The target is a DUF4920 domain-containing protein from Pedobacter.

Target sequence: MKPAAQMEAAMGDKKTVDMKIEGKVVDVCKKKGCWMTLQMPNGDPMRVTFKDYAFFMPMDIVGKNVVLDGIAKKQTISVETLRHYAEDAKKSPEEVAKITDPKKELAFEAKGVVILDK

Starting binder sequence: GRERILEIFERMYEAFEKNFESITLADFRRMSREFLRNAAAYLATVSGPERKILLAAYNQIVILEAISEKTFEEYKERIREVIARYYLEFRRQ

Modelled complex:
């Protein structure tokens, strides 16, 4: 088991790694198809989804420490996808055109969860 | 086995369907603990679609055990829907 802060280092060059991590919940999805986010050292919270089914995540877990068993992932969000996000956010065509690089993002797909400080 | 966990799951389902107005957080937690204990044992022995459904239900209930009284009362109907969905899917396996 590793702190979520050490997840990327533990992955090395691999795109997916089975891993057990520990982290603090920062936010939760309030709608169906839900996710939660874990605190990360760079200030950008990491998205966590559950394998196979969308769960609802109560606000009560925000701020709690959890242990997750699952799959650590490196994702690359394509320029095309980033531009679609910007268009949906009503960015100008000029701003959209400035998006020229894909974005690397860490994510975690959980198979199991334990809430440590219930 | 499967029959034991199905009976426990059915009791949770029926409690929310038949006693919705009176069910308390304490009732929910008691039933959830019994479900989690028995489901964990059974999950070690199963595979395929049955395992996927039971594991999803297991994780959802682990998360729901963290709720406060206020959140339970606010979300009771959604909890009912989630339990019903997982139970009915599991029963059909």
């Amino acid at each position: 088991m590793k702190p979520a802060a050490q997840m990327e280092a533990a992955m090395g060059d691999k795109k997916t790694v089975d891993m057990k991590i520990e982290g603090k919940v920062v936010d939760v999805c309030k709608k169906k198809g839900c996710w939660m986010t874990l605190q990360m050292p760079n200030g950008d919270p990491m998205r966590v989804t559950f394998k196979d089914y969308a769960f609802f995540m109560p606000m009560d877990i925000v701020g709690k420490n959890v242990v997750l068993d699952g799959i650590a992932k490196k994702q690359t969000i394509s320029v095309e996808t980033l531009r679609h996000y910007a268009e949906d956010a009503k960015k100008s065509p000029e701003e959209v055109a400035k998006i020229t690089d894909p974005k690397k993002e860490l994510a975690f797909e959980a198979k199991g969860v334990v809430i440590l400080d219930k | 086995g499967r029959e034991r966990i199905l009976e426990i799951f059915e009791r949770m389902y029926e409690a929310f369907e038949k006693n919705f107005e009176s069910i308390t957080l304490a009732d929910f937690r008691r039933m959830s603990r019994e479900f989690l204990r028995n489901a964990a044992a059974y999950l070690a022995t199963v595979s395929g679609p049955e395992r996927k459904i039971l594991l999803a239900a297991y994780n959802q209930i682990v998360i729901l055990e963290a709720i406060s009284e206020k959140t339970f009362e606010e979300y009771k109907e959604r909890i009912r829907e989630v339990i019903a969905r997982y139970y009915l899917e599991f029963r059909r396996q």

All structures and mutational effects described here are computed, not measured by experiment.

The first design changes binder Gln60 to Val, Ile63 to Glu and Arg78 to Asp. Gln60 lies against target Phe55 and Phe56 and hydrogen-bonds to the Phe56 backbone. Ile63 contacts target Phe50, Phe55, Met57, Pro58 and Val113, and Arg78 rests on Phe56. Interaction with the target is predicted to be strongly disfavoured, and no reliable complex emerges. Placing carboxylates against a nonpolar surface is a plausible cause, although the mutations are not tested separately.

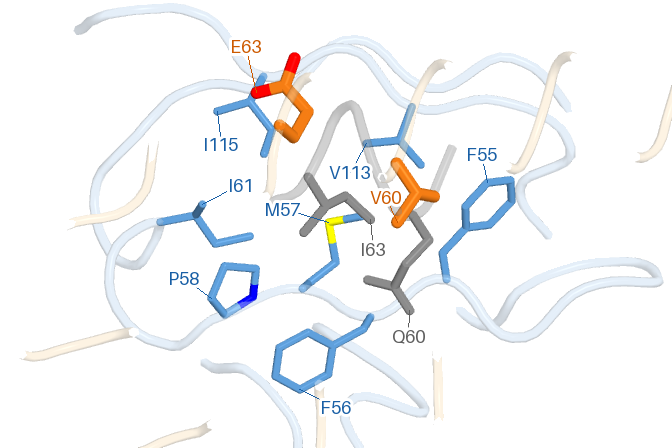
Binder Ile63 to Glu and Gln60 to Val near target Phe55, Phe56, Met57, Pro58 and Val113, with old side chains gray, new ones orange and target residues blue. Only one of the repeated predictions is pictured each time, with dashes for its possible hydrogen bonds; the discussion ignores those that don't recur across predictions.

The next design changes Ala56 to Leu in binder helix 3, where the alanine touches target Tyr53. Its affinity probably falls far below that of the parent sequence, still the starting binder. The binding mode becomes uncertain, perhaps because a site that fits a methyl group has little room for leucine.

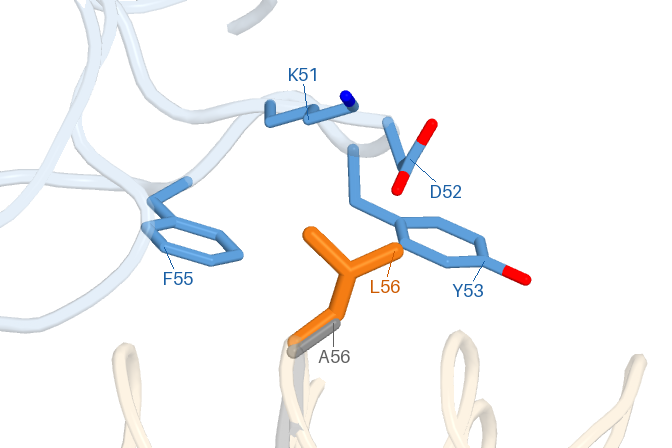
Binder Ala56 to Leu, overlaid on the parent pose, near target Asp52, Tyr53 and Phe55.

Binder Ile67 to Val shortens a loop residue that sits against target Pro58. The mutation is likely to be highly detrimental to binding, and the model cannot place the binder with confidence. Even one carbon may matter for covering the proline ring.

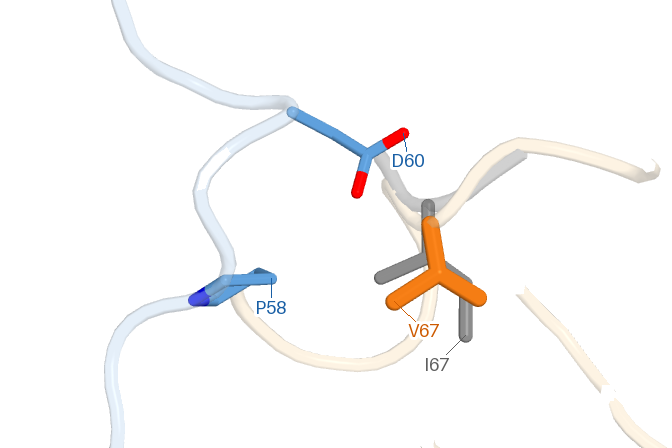
Binder Ile67 to Val, overlaid on the parent pose, near target Pro58 and Asp60.

Binder Lys52 to Ser, Ala56 to Leu and Leu64 to Met are combined in helix 3. Lys52 forms a salt bridge with target Asp52, Ala56 touches target Tyr53, and Leu64 contacts target Phe56. The expectation is that this design weakens binding. Serine cannot keep the charge pair, but with no dependable pose it is unclear why the loss is milder than for Ala56 to Leu alone.

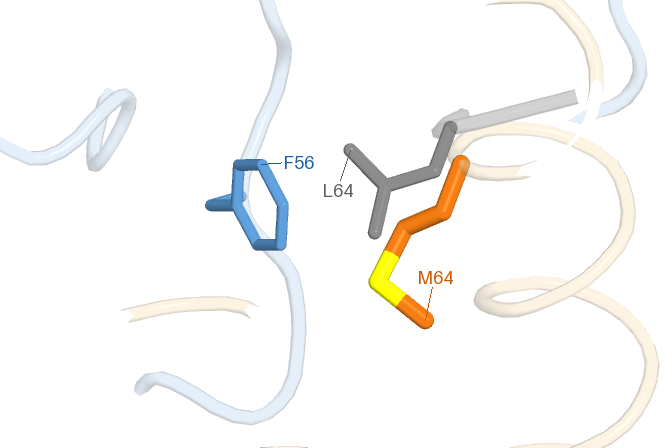
Binder Leu64 to Met beside target Phe56.

Another design changes binder Ala56 to His, Gln60 to Leu and Ile63 to Lys, along the face of helix 3 that meets target Tyr53, Phe55, Phe56 and their nonpolar neighbours. In this variant, modelled interaction is strongly disfavoured and the docking is unresolved. Added bulk at position 56 and a charge at 63 recur from earlier designs, and either could contribute.

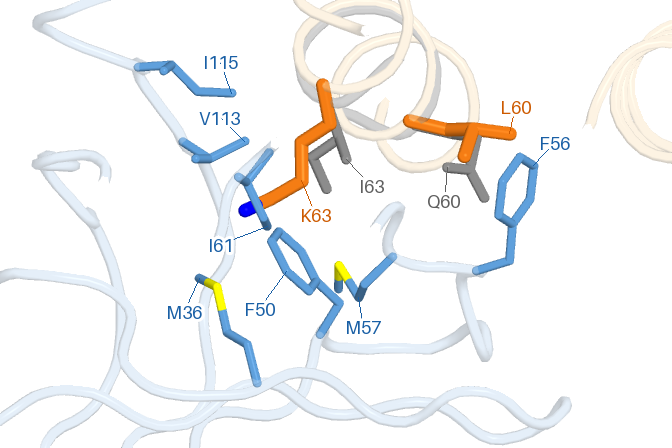
Binder Ile63 to Lys and Gln60 to Leu, overlaid on the parent pose, near target Phe50, Phe56, Met57 and Val113.

Binder Ile53 to Gln, Ile67 to Met and Tyr86 to Trp are introduced together. Ile53 only grazes target Tyr53, Tyr86 in helix 4 packs against that ring, and Ile67 covers target Pro58. Affinity probably drops far below that of the parent sequence. No trustworthy structure apportions the loss, although it is consistent with position 67 needing the shape of isoleucine.

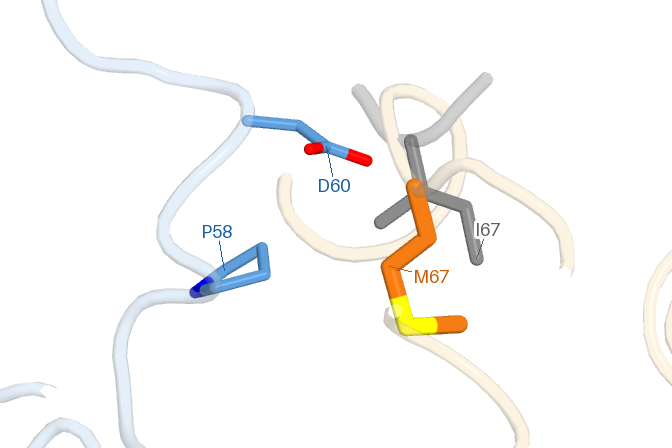
Binder Ile67 to Met near target Pro58 and Asp60.

Binder Glu65 to Gln neutralises a helix 3 residue that has no persistent target contact. Relative to the parent sequence, it is likely detrimental to binding. The pose is uncertain and the contacts offer no explanation, though attraction to nearby target Lys118 could be involved.

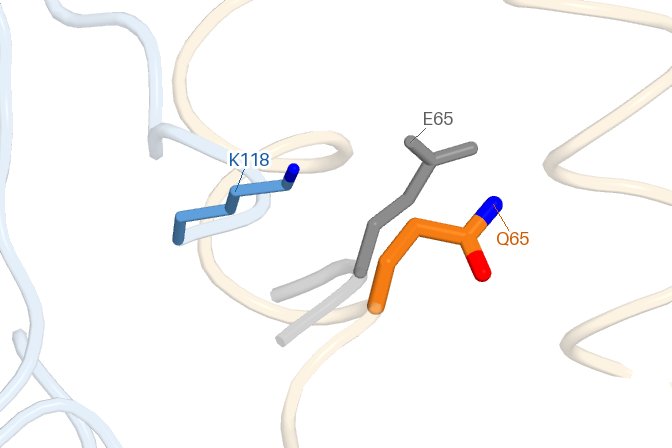
Binder Glu65 to Gln near target Lys118.

The following design changes binder Asn59 to Asp, Ala66 to Glu and Tyr75 to Ile. Asn59 hydrogen-bonds to the backbone of target Lys111 and Val113, Ala66 touches target Lys64, and Tyr75 lies on target Phe56. Binding is expected to weaken greatly, and no clear binding mode is found. Aspartate lacks the amide hydrogen-bond donor of asparagine, and isoleucine removes an aromatic ring, so several causes are possible.

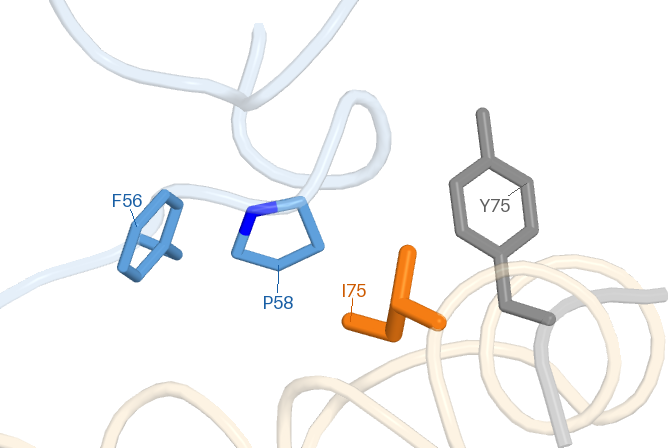
Binder Tyr75 to Ile near target Phe56 and Pro58.

Binder Val62 to Ser alters the helix 3 residue that rests on target Val113. Interaction is predicted to be disfavoured, with the binder's position poorly defined. A small polar side chain presumably gives up the hydrophobic contact between the valines.

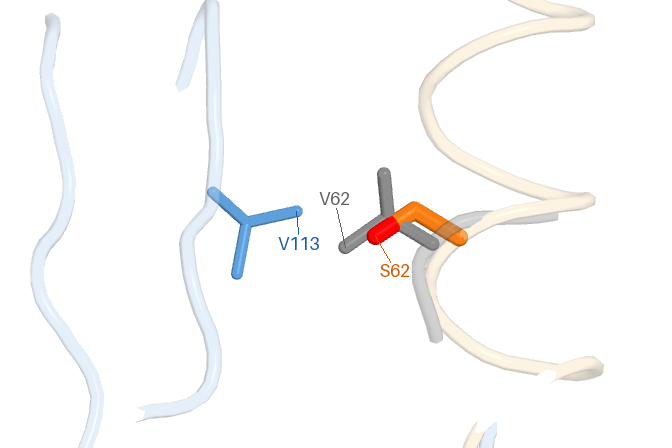
Binder Val62 to Ser, overlaid on the parent pose, beside target Val113.

Binder Ile53 to Val, Asn59 to Arg and Glu89 to Ala are tested together. Ile53 brushes target Tyr53, Asn59 bonds to the target strand at Lys111 and Val113, and Glu89 has no lasting contact. Affinity probably falls below that of the parent sequence, again without a credible complex. Arginine may be too long for the backbone hydrogen bonds, but its effect is not isolated.

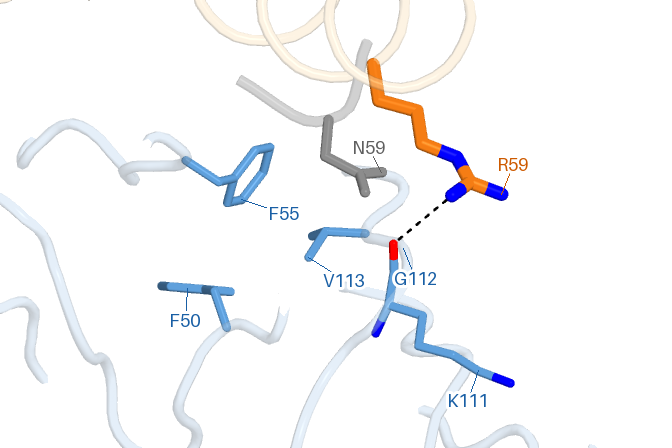
Binder Asn59 to Arg near target Phe50, Phe55, Lys111, Gly112 and Val113.

Binder Ile79 to Val trims a helix 4 residue that makes marginal contact with target Phe56. The mutation is likely beneficial for binding, and this design becomes the parent sequence. Val79 now packs against target Phe56, while binder Ile53 gains contact with target Tyr53 and binder Tyr86 with target Phe55. The smaller side chain may let the helices settle closer to this aromatic loop.

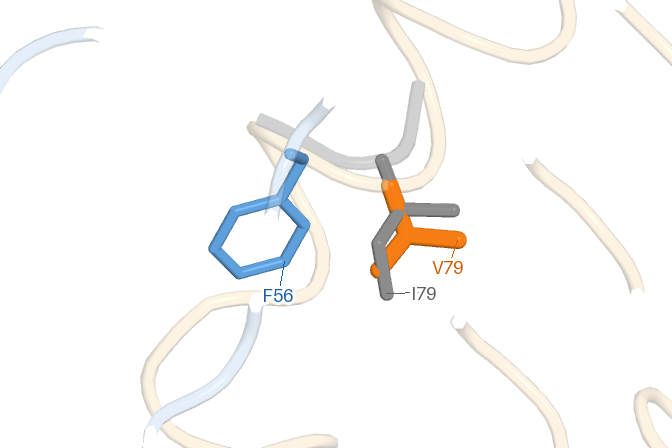
Binder Ile79 to Val beside target Phe56.

Binder Gln60 to Phe replaces the residue that contacts target Phe55 and Phe56 and bonds to the Phe56 backbone. The prediction is that binding weakens sharply, so the mutation is not kept. No convincing pose is obtained. In this context, the ring may not fit well enough to repay the lost hydrogen bond.

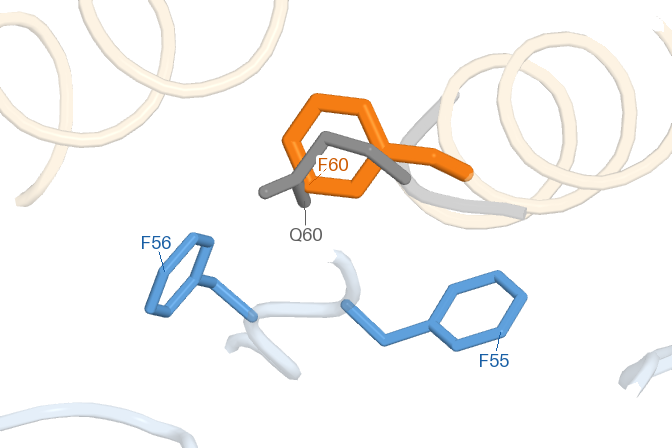
Binder Gln60 to Phe beside target Phe55 and Phe56.

Binder Glu89 to Met changes a helix 4 residue that, in the parent sequence, just reaches target Tyr53. Interaction is predicted to be favoured, and the mutation joins Val79 in the parent sequence. Met89 packs on target Tyr53, whose ring probably suits a flexible nonpolar chain better than a carboxylate. Binder Ala66 gains contact with target Asp60 and Ile61, and binder Tyr75 with Pro58. Binder Ile53, Leu64 and Val79 lose their contacts with target Tyr53, Pro58 and Phe56, respectively.

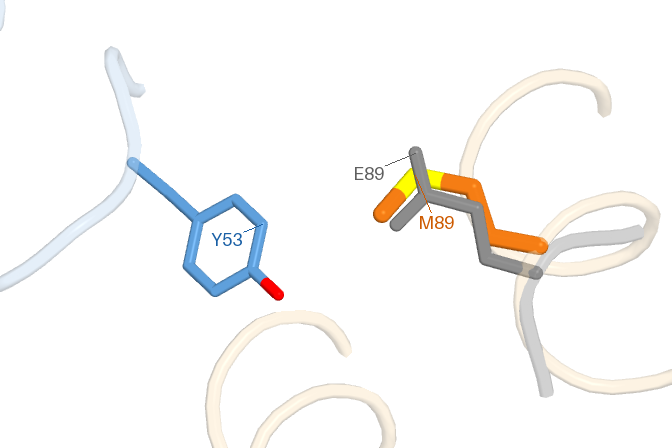
Binder Glu89 to Met beside target Tyr53.

Binder Val82 to Met lengthens a helix 4 residue that now only skims target Phe56. Affinity probably sinks far below that of the parent sequence, and the complex is no longer well defined. The longer chain may crowd the space around the target ring.

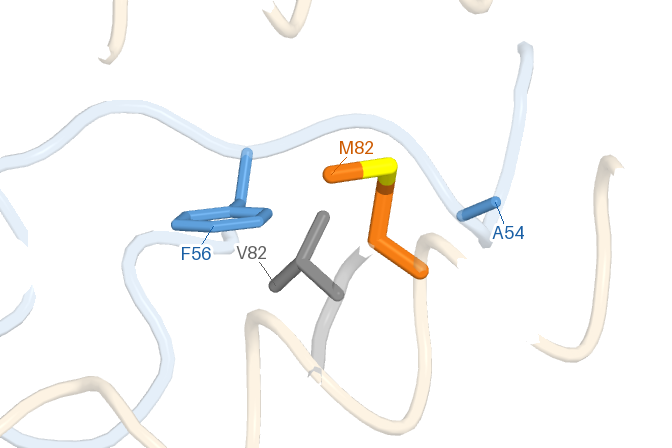
Binder Val82 to Met near target Ala54 and Phe56.

Binder Gln60 to Phe is next made in the parent sequence carrying Met89, where Gln60 still contacts target Phe55 and Phe56 and bonds to the backbone. It is likely to be very detrimental to binding, and the placement is again unreliable. Met89 evidently does not suffice to accommodate the ring.

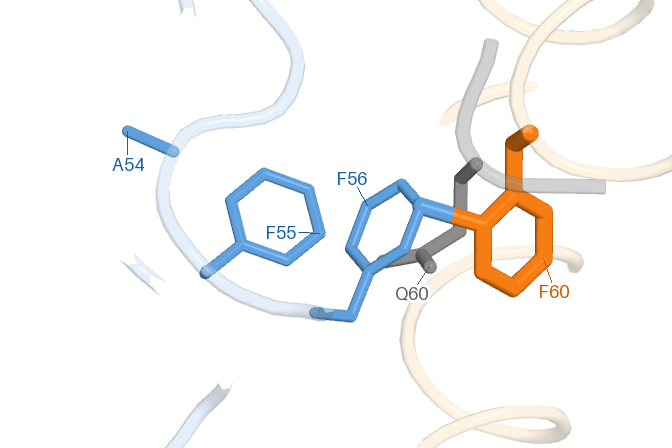
Binder Gln60 to Phe near target Ala54, Phe55 and Phe56.

Binder Arg78 to Tyr exchanges a helix 4 residue lying against target Phe56. Binding is expected to weaken substantially, with no settled pose. Arginine can lay its long chain and cationic tip against an aromatic ring, which a rigid, neutral tyrosine may not reproduce.

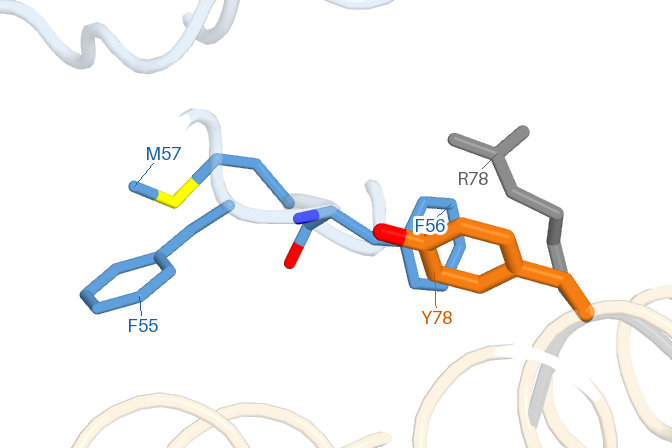
Binder Arg78 to Tyr, overlaid on the parent pose, near target Phe55, Phe56 and Met57.

A further design combines binder Gln60 to Phe, Thr71 to Ser and Tyr86 to Phe. Gln60 contacts target Phe55 and Phe56, Thr71 touches and hydrogen-bonds to target Asp60, and Tyr86 packs on target Tyr53. Modelled interaction is favoured, and all three mutations enter the parent sequence. Binder Phe60 lies against target Phe55 and Phe56 without the backbone hydrogen bond, Ser71 keeps the bond to target Asp60, and Phe86 contacts target Tyr53 and Phe55.

Elsewhere, binder Ile53, Asn59 and Leu64 gain contact with target Tyr53, Phe50 and Pro58, respectively. Binder Lys52 loses its salt bridge, and binder Ala56 and Ile63 lose contact with target Phe55. Since Phe60 alone is predicted to be harmful, the slightly smaller Ser71 or Phe86 may permit a repacking that accepts it, but no single mutation can be credited.

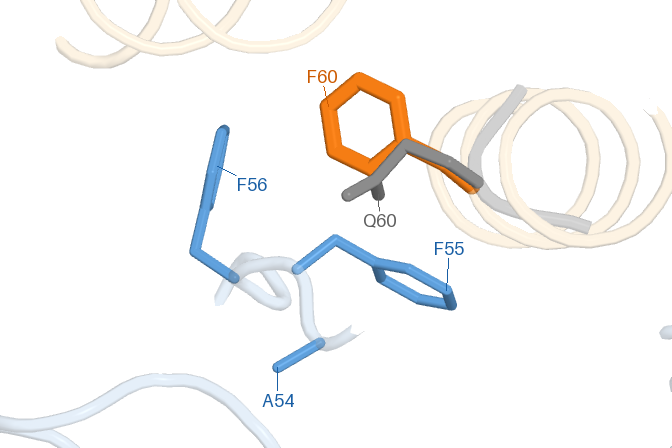
Binder Gln60 to Phe, in the combined design, near target Ala54, Phe55 and Phe56.

Binder Arg78 to Leu places a branched nonpolar residue where arginine rests on target Phe56. Affinity probably falls far below that of the parent sequence, and no secure docking is found. Together with the Asp and Tyr variants, this suggests that the reach or positive charge of arginine matters.

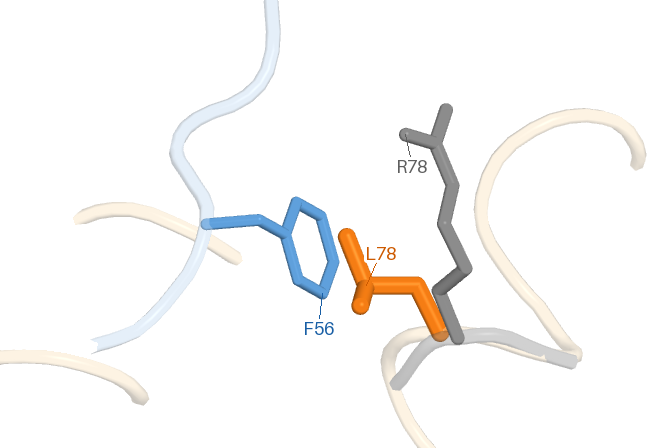
Binder Arg78 to Leu, overlaid on the parent pose, beside target Phe56.

The best design overall carries Gln60 to Phe, Thr71 to Ser, Ile79 to Val, Tyr86 to Phe and Glu89 to Met. It is predicted to bind far better than the starting binder, with a confidently modelled interface.

Final binder sequence: GRERILEIFERMYEAFEKNFESITLADFRRMSREFLRNAAAYLATVSGPERKILLAAYNFIVILEAISEKSFEEYKERVREVIARFYLMFRRQ

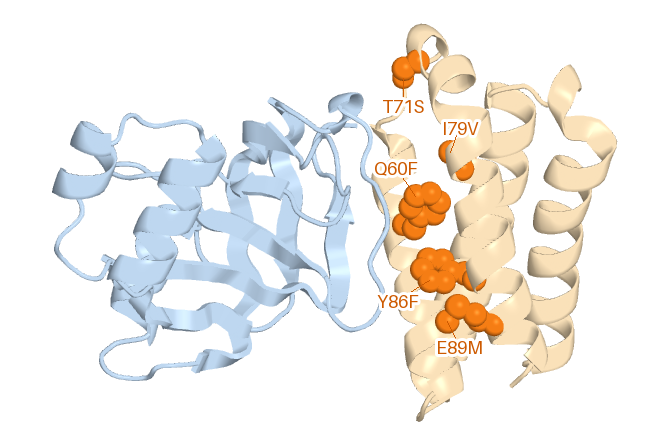
The final complex, with the target pale blue, the binder pale orange and side chains that differ from the start as orange spheres.

The predictions favour closely fitted, largely nonpolar coverage of target Tyr53, Phe55 and Phe56. Binder Ile53, Ala56, Phe86 and Met89 meet target Tyr53, while binder Phe60, Tyr75, Arg78, Val79 and Val82 surround target Phe56. Side chains at binder positions 56, 79 and 82 are best kept compact, and Phe60 is favoured only in the design that also has Ser71 and Phe86. Binder Val62 and Ile63 supply hydrophobic contact with target Val113, and isoleucine is preferred at binder position 67.

Around this core, the models support an amide at binder position 59 for the target Lys111 backbone, hydroxyls at 68 and 71 for target Asp60, and Glu65, which forms a salt bridge with target Lys118 in the final complex. They argue against replacing binder Arg78, enlarging Ala56 or Val82, making position 62 polar and, on the evidence of combined mutations only, placing a charge at 59 or 63.